The target was an ATPase with chaperone activity from Betaproteobacteria, possibly a single domain of it: MSHDEDLHRDSQVMVPPSFVALYLRPGSSKPTDTRAHIAQRHELCEDMAQMLSEQAATQRAVLSVTEHDVLLRVGRGLLASINVFSPAEARWVLRRLAELLDWPPLPDEALAEEGGAPPA

The starting nanobody, numbered sequentially rather than by an antibody scheme, was: QVQLVESGGGSVQAGGSLRLSCAASGNTSRAYAMGWFRQGPGKEREGVASIFKVLGNTYYTDSVKGRFTISQDNAKNTIYLQMNSLKPEDTAMYFCAGGRLRGRDYLSPEEYAYWGRGTQVTVSS

A model of the two together, with the target as the first chain:
Amino acid sequence: MSHDEDLHRDSQVMVPPSFVALYLRPGSSKPTDTRAHIAQRHELCEDMAQMLSEQAATQRAVLSVTEHDVLLRVGRGLLASINVFSPAEARWVLRRLAELLDWPPLPDEALAEEGGAPPA
Amino acid sequence: QVQLVESGGGSVQAGGSLRLSCAASGNTSRAYAMGWFRQGPGKEREGVASIFKVLGNTYYTDSVKGRFTISQDNAKNTIYLQMNSLKPEDTAMYFCAGGRLRGRDYLSPEEYAYWGRGTQVTVSS
């Protein structure tokens, strides 16, 4: 007689599939980290995207730059926070930001993969 | 979770300058907005200057615009407050604060979850 401990987990209703995918190996539906940790990381990333949406729109208007230029600046800032976001999380935040603003997303290759370099 | 340590306070005559530092440690992911607040004797804590670290946007209360400058060094997880042209009314305990701001008032103390112990700034006339 088994009790379905796995079926008691419904807490990921608030974590979108796109974020859960950051914690899946190719071809697997089983996350590489705990549910609680994935949810905590998602909260951080969503909060960051929400905070950035107003500020990115303001930066675009004040600096008279393109949406693409703002997203590049945000991406560089996120990657400069090497102790906070993984490169995958930074890309997720950036795509979420573009979605919130209804801006064309950056292609993944537009950001440097090396992260952590101090800005000039 | 986030520890904030201020330094650089002291006594100076009116017209002088001081530079405050605030080093952040611990889970700094929870302090993407940081700022300086001050509390004079018998007064409520008020916002002085704040910075949103990812984009570098800065905000100042009107009484310090043109005299104070907030800046950051992300490699050191540190923010600074350069205070020039100091006046006796700038005398206060200065606190560093950090948070993830859910509202729009970047100078409201209620928006910040993490606080340092403060550093005293005294400006004599």

All structures and binding effects described here were predicted by computation, not measured.

## Design 1: F52Y

For F52Y, the predicted binding verdict was unfavorable. Binder F52, in CDR2, had rested against target M48, M51, L52 and Q55, and with tyrosine there the complex could not be modelled reliably. A hydroxyl may be costly to bury in such a nonpolar patch, though no trustworthy structure confirmed this. The starting design remained the current lead.

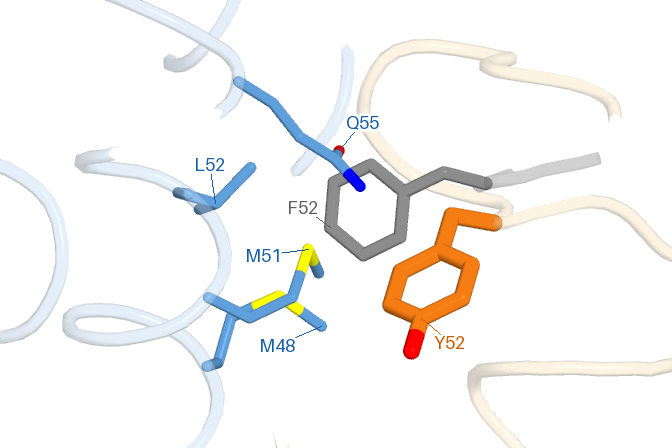
F52Y is shown with target M48, M51, L52 and Q55, with the old side chain in gray, the new one in orange and target residues in blue. In every panel, a dashed line is a polar contact in that particular model; the description keeps to bonds found in a majority of the models.

## Design 2: L55Y

Set against the current lead, the L55Y variant was predicted to bind more weakly. Binder L55, also in CDR2, had nestled among target L52, Q55 and V74. The variant had no dependable binding geometry, so it is only an inference that a long, rigid ring fitted this site less well than a branched aliphatic chain. Leucine stayed.

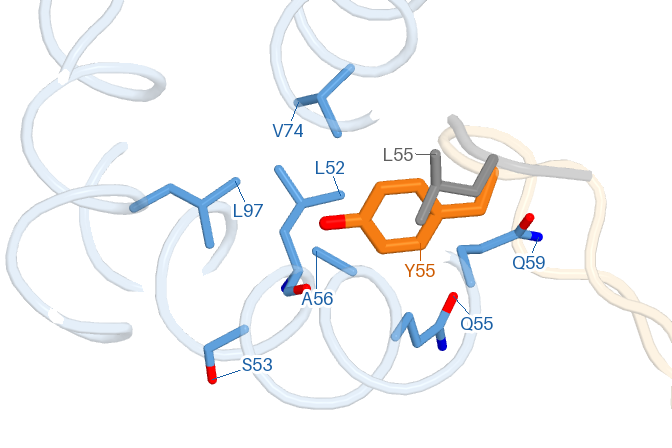
L55Y is laid onto the earlier design's pose, near target L52, Q55, A56, Q59 and V74.

## Design 3: F52R/Y106F

Next came F52R/Y106F, which hurt predicted binding and was dropped. The pair put a charge where binder F52 had met target M48, M51 and L52, and removed the hydroxyl from binder Y106, a CDR3 residue hydrogen-bonded to target Q55. No reliable pose emerged. Arginine against nonpolar side chains was a plausible liability, but the effects of the two edits could not be separated.

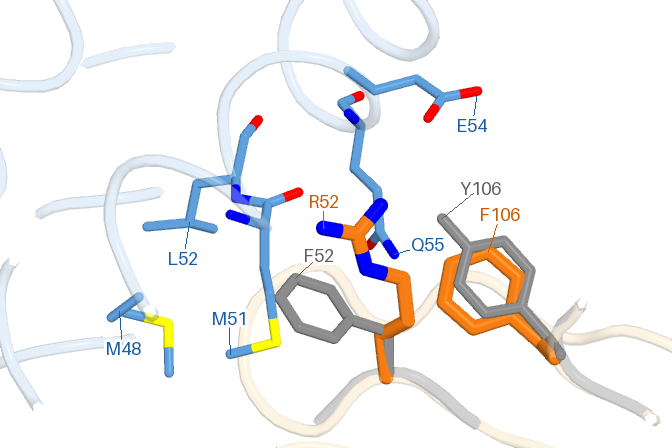
F52R/Y106F is laid onto the earlier design's pose, beside target M48, M51, L52, E54 and Q55.

## Design 4: Y32F

After Y32F, the binder was expected to bind more tightly. In CDR1, binder Y32 had touched target M48 and M51. Phenylalanine kept both and also reached target L44, D47 and F85, suggesting that the ring settled better into this largely hydrophobic surface without its hydroxyl.

Elsewhere, binder L55 gained contact with target R73, and binder S29 lost target V84. Binder R102 gave up its salt bridge to target E43 while gaining packing against D47. Y32F was carried forward.

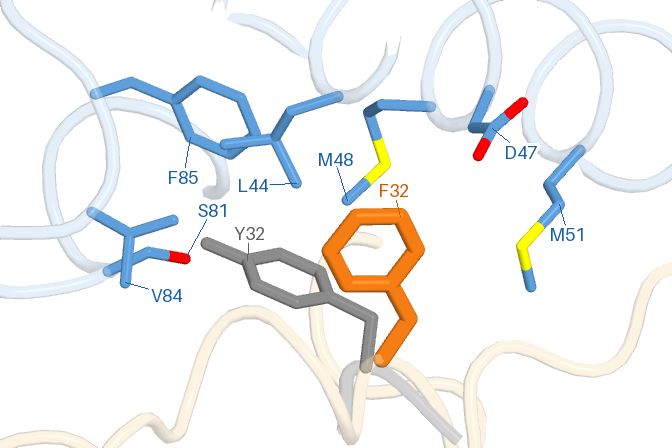
Y32F is shown among target L44, D47, M48, M51 and F85.

## Design 5: L101P

In the model, L101P appeared to leave the binder better at binding the target. The contacts did not explain why: this CDR3 residue only grazed target M51 before and after, and binder R102 lost its packing against target D47. Proline restricts the backbone and may have steadied a useful loop shape. L101P joined Y32F in the current lead.

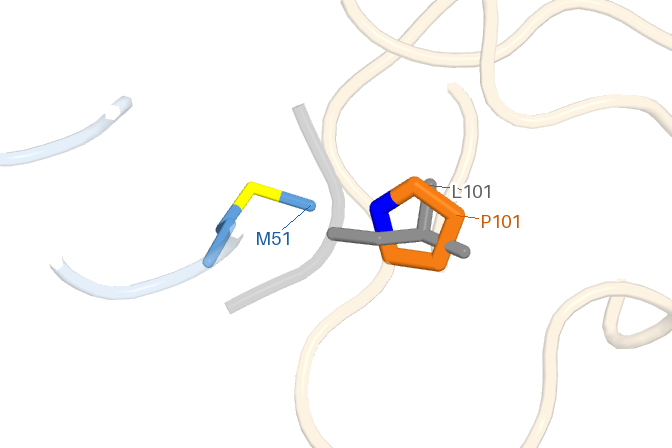
L101P is shown next to target M51.

## Design 6: F32W/V54G

The F32W/V54G change hurt predicted binding severely and was discarded. Binder F32 had lain against target L44, D47, M48 and M51, while binder V54, in CDR2, had covered target M48, L52, V74, G77 and L78. The variant could not be placed with confidence. Tryptophan may have crowded the first site, and glycine may have left the second empty while loosening the loop, but neither was tested alone.

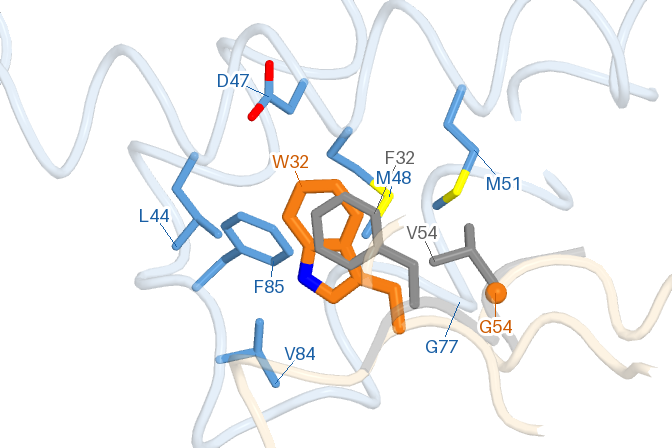
F32W/V54G is shown with target L44, D47, M48, M51, G77 and F85.

## Design 7: L55N

Looking at L55N, the computed verdict on binding was unfavorable. Binder L55 had been in contact with target L52, Q55, A56, Q59, R73 and V74, with a backbone hydrogen bond to Q59. Asparagine offered only a hydrogen bond to target Q55, and binder N57 lost its bond to target Q59. The new polar contact apparently did not repay the lost nonpolar surface, even with some packing gained by binder S29 and F52. The edit was not kept.

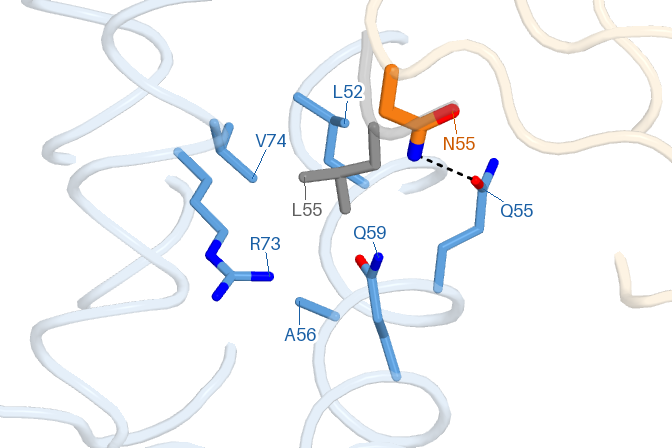
L55N is shown with target L52, Q55, A56, Q59, R73 and V74.

## Design 8: S29D/Y106F

Compared with the current lead, the S29D/Y106F variant was predicted to bind more tightly. In CDR1, binder S29 had simply leaned on target L44. Aspartate kept that contact, added target V84 and formed a salt bridge with the positively charged target R41.

In CDR3, binder F106 traded the tyrosine's hydrogen bond to target Q55 for packing against M51 and Q55. The glutamine found another partner in the backbone of binder G103, which may have offset the missing hydroxyl. Binder F52 also gained contact with target M48, while binder L55 lost its hold on target Q55 and A56 and its backbone bond to Q59. Both edits were carried forward, though neither could be credited separately.

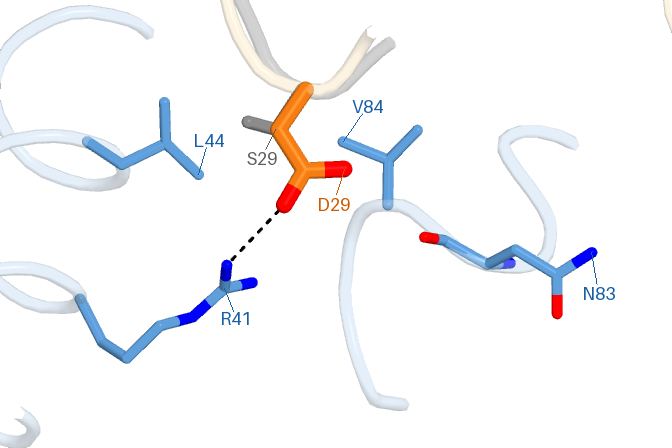
S29D is shown with target R41, L44, N83 and V84.

## Design 9: R102K

Next came R102K, which left predicted binding about the same. Binder R102, in CDR3, had only brushed target D47 and E54, and lysine kept the positive charge and a faint contact with E54. There seemed to be little here for a conservative swap to disturb. The current lead kept its arginine.

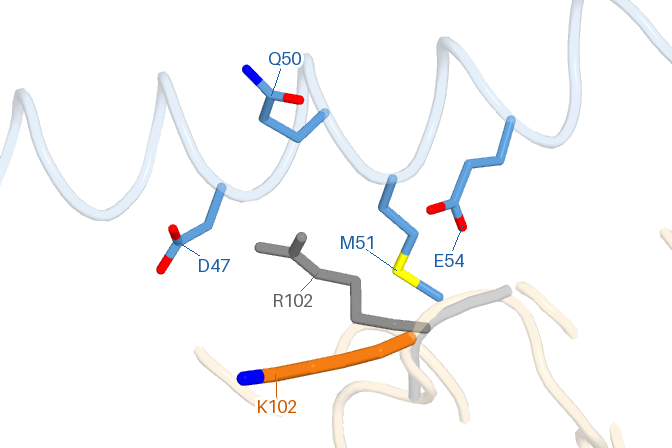
R102K is shown near target D47, Q50, M51 and E54.

## Design 10: R100L

After R100L, the binder was expected to bind more loosely. Binder R100, in CDR3, had formed a salt bridge with target D47 while lying against M51. Leucine preserved the methionine contact but could not pair with the acid. The salt bridge from binder R30 to target E43 also disappeared. Added packing by binder F32 and L55 did not compensate, which suggested that charge pairing mattered along this acidic stretch. R100 was retained.

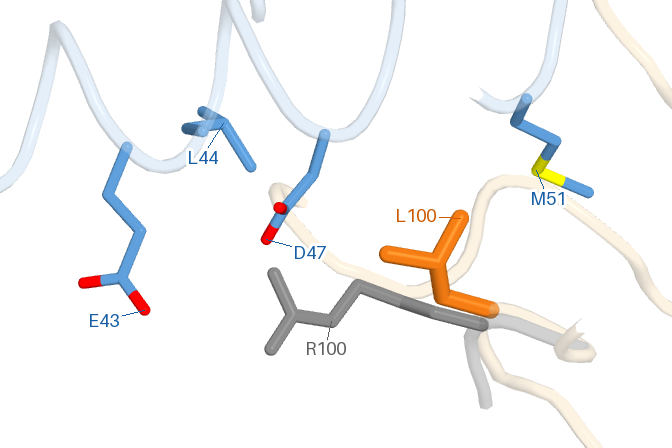
R100L is shown with target E43, L44, D47 and M51.

## Design 11: R102E

In the model, R102E appeared to leave the binder no better or worse at binding. The arginine's glancing contacts with target D47 and E54 gave way to a glutamate with no lasting contact. Tolerance of a charge reversal near these acids implied that binder position 102, unlike position 100, contributed little. The current lead was unchanged.

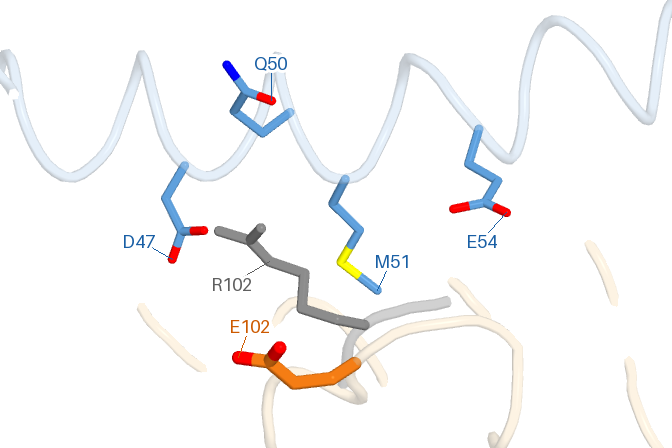
R102E is shown near target D47, Q50, M51 and E54.

## Design 12: V54P/F106I

The V54P/F106I change sharply reduced predicted binding and was set aside. Binder V54 had touched target M48, G77 and L78, whereas proline reached only M48. Binder I106 made no stable contact where phenylalanine had met target M51 and Q55. Proline may have distorted CDR2, and isoleucine may have lacked the ring's reach, but the share of each in the loss was unknown.

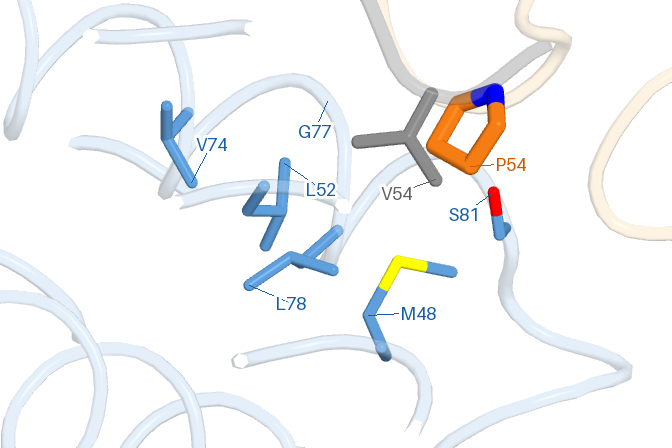
V54P is shown with target M48, L52, V74, G77 and L78.

## Design 13: G103L

For G103L, the predicted binding verdict was neutral. The backbone of binder G103 had hydrogen-bonded to target E54 and Q55, while leucine made no persistent contact, and binder N57 lost its bond to target Q59. Meanwhile, binder V54 gained target V74, and binder L55 gained target Q55 and A56. That extra CDR2 packing may have balanced the lost hydrogen bonds. Glycine stayed in the current lead.

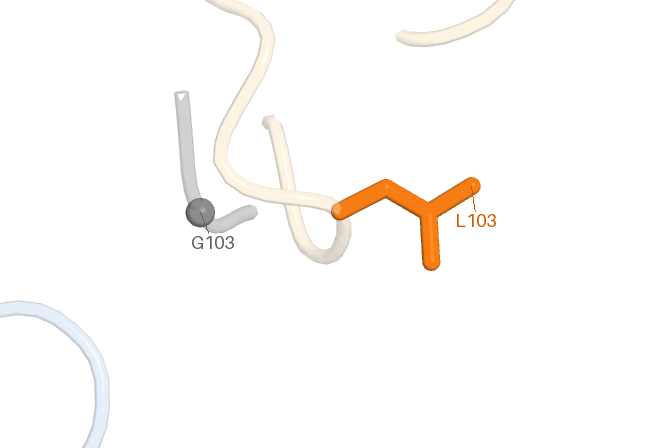
G103L is shown with the old binder laid onto the new pose and no target residue close enough to draw.

## Design 14: L55S/Y59S

Against the current lead, the L55S/Y59S variant was predicted to bind far more weakly. Serine at binder position 55 replaced packing against target L52 and V74 with a hydrogen bond to Q55, much as asparagine had. Binder Y59, also in CDR2, had hydrogen-bonded to target Q55, but the shorter serine held no contact. Bonds from binder N57 to target Q59 and from binder G103 to target Q55 vanished too. Shrinking both side chains probably left CDR2 poorly seated, and neither edit was kept.

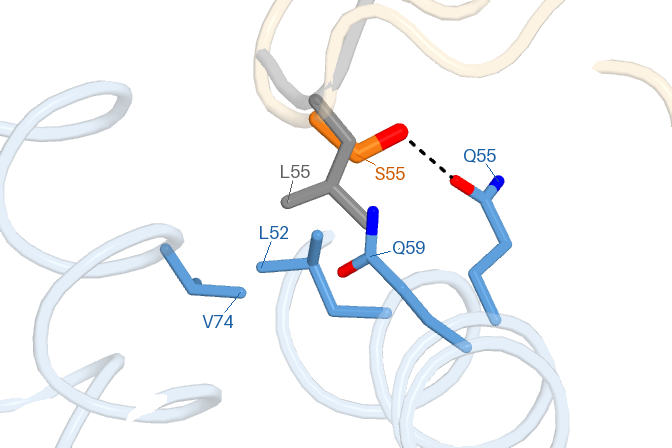
L55S is shown with target L52, Q55, Q59 and V74.

## Design 15: F32Y/R100G

Next came F32Y/R100G, which hurt predicted binding greatly and was rejected. Binder Y32 still touched target L44, M48 and M51 but no longer D47. Glycine at binder position 100 lost both the salt bridge to target D47 and the contact with M51. Binder F52 also came away from target M48, and binder F106 from target M51. Earlier single edits had favored phenylalanine over tyrosine at 32 and arginine over leucine at 100, so both changes plausibly contributed.

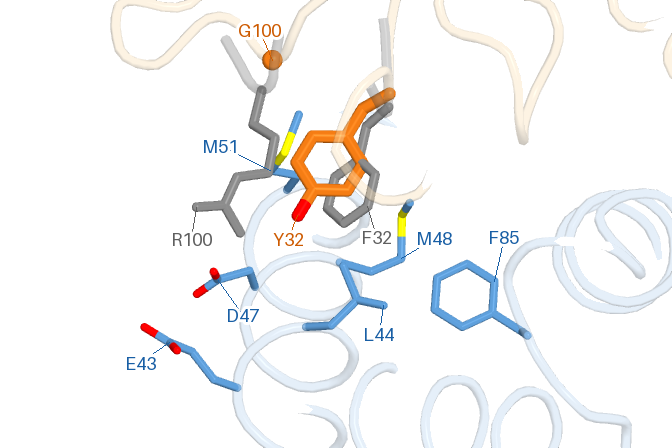
F32Y/R100G is shown with target E43, L44, D47, M48, M51 and F85.

## Design 16: L55W/P101I

After L55W/P101I, the binder was expected to bind much more loosely. Binder L55 had sat against target L52 and V74, and binder P101 had skimmed target M51. The variant gave no credible pose from which to read new contacts. Tryptophan may have been too bulky, as suspected for tyrosine at that position, and removing proline may have relaxed CDR3. The current lead stood.

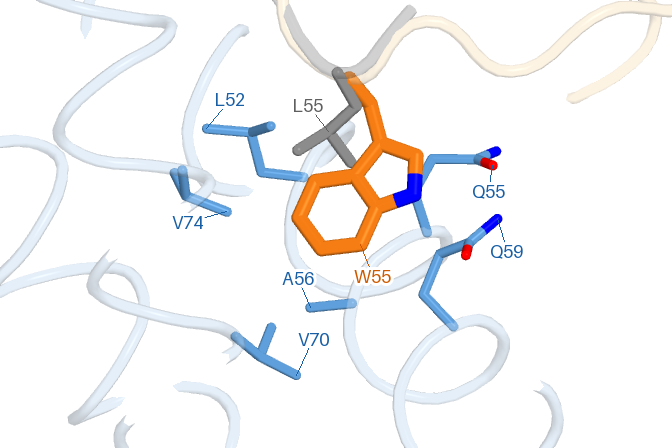
L55W is shown with target L52, Q55, A56, Q59, V70 and V74.

## Design 17: Y59F

In the model, Y59F appeared to make the binder better at binding the target. Binder Y59 had hydrogen-bonded to target Q55, which phenylalanine scarcely touched, and binder N57 lost its bond to target Q59. The gains lay elsewhere: binder F32 reached target F85, binder V54 reached target V74, and binder L55 reached target Q55. Removing the hydroxyl may have let these hydrophobic side chains settle more closely. Y59F was carried forward.

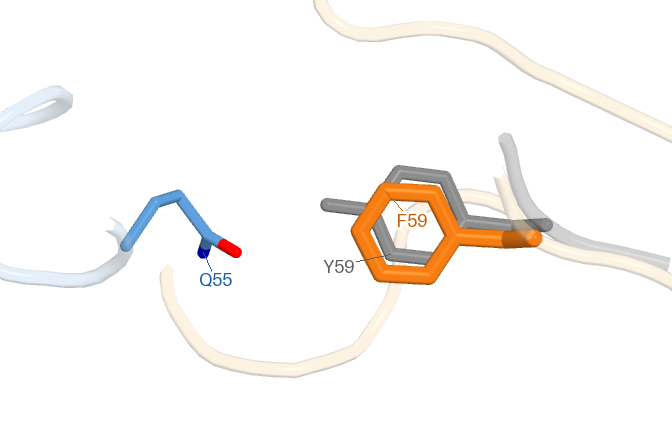
Y59F is shown beside target Q55.

## Design 18: F52L

The F52L change hurt predicted binding severely. Leucine at binder position 52 retained target M51 and Q55 but lost M48 and L52. Packing also lapsed between binder F32 and target F85, binder V54 and target V74, and binder N57 and target Q59. Hydrophobicity alone seemed insufficient here, and the ring's size and flat shape probably helped seat the surrounding interface. Phenylalanine was retained.

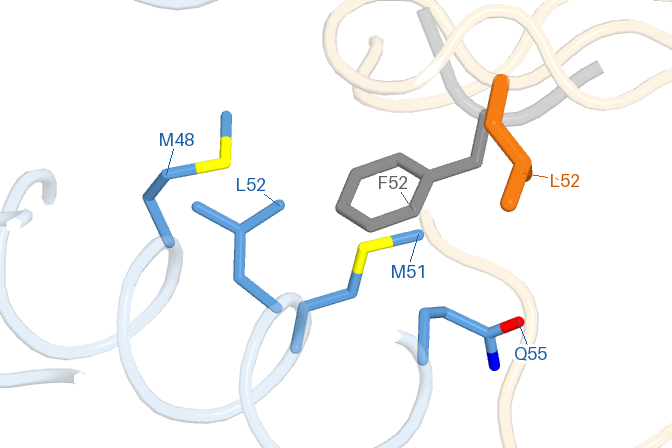
F52L is shown with target M48, M51, L52 and Q55.

## What the predictions favored

The best design combined S29D/Y32F/Y59F/L101P/Y106F. It was predicted to bind far better than the start, and its interface was modelled with confidence.

Its sequence was: QVQLVESGGGSVQAGGSLRLSCAASGNTDRAFAMGWFRQGPGKEREGVASIFKVLGNTFYTDSVKGRFTISQDNAKNTIYLQMNSLKPEDTAMYFCAGGRPRGRDFLSPEEYAYWGRGTQVTVSS

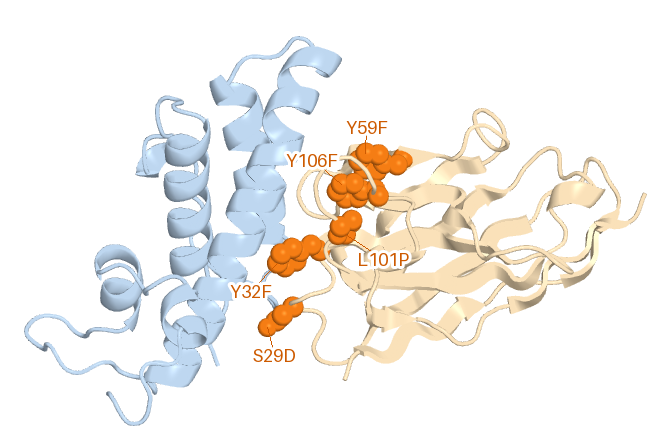
The final complex is shown with the target in pale blue, the binder in pale orange and the side chains that differ from the start as orange spheres.

The predictions favored closely fitted nonpolar side chains over the helical target surface formed by L44, M48, M51, L52, V74 and L78. Binder F32, F52, V54 and L55 carried this core, with F106 against target M51 and Q55. Phenylalanine was preferred at binder positions 32 and 52, and leucine at 55. Support for V54 and F106 was less direct, because those positions changed only in paired edits.

Around that core, the predictions favored complementary charges. The clearest case was binder R100 with target D47, accompanied by binder D29 with target R41 and binder R30 with target E43. Binder P101 and F59 improved predicted binding despite little direct contact, while positions 102 and 103 tolerated the substitutions tried.

The predictions argued against hydroxyls on the binder's rings at 32, 52 and 59, a smaller side chain at 52, polar or bulky aromatic residues at 55, and loss of the arginine at 100. A hydrogen bond to target Q55 appeared to be a poor trade when it came at the expense of hydrophobic packing.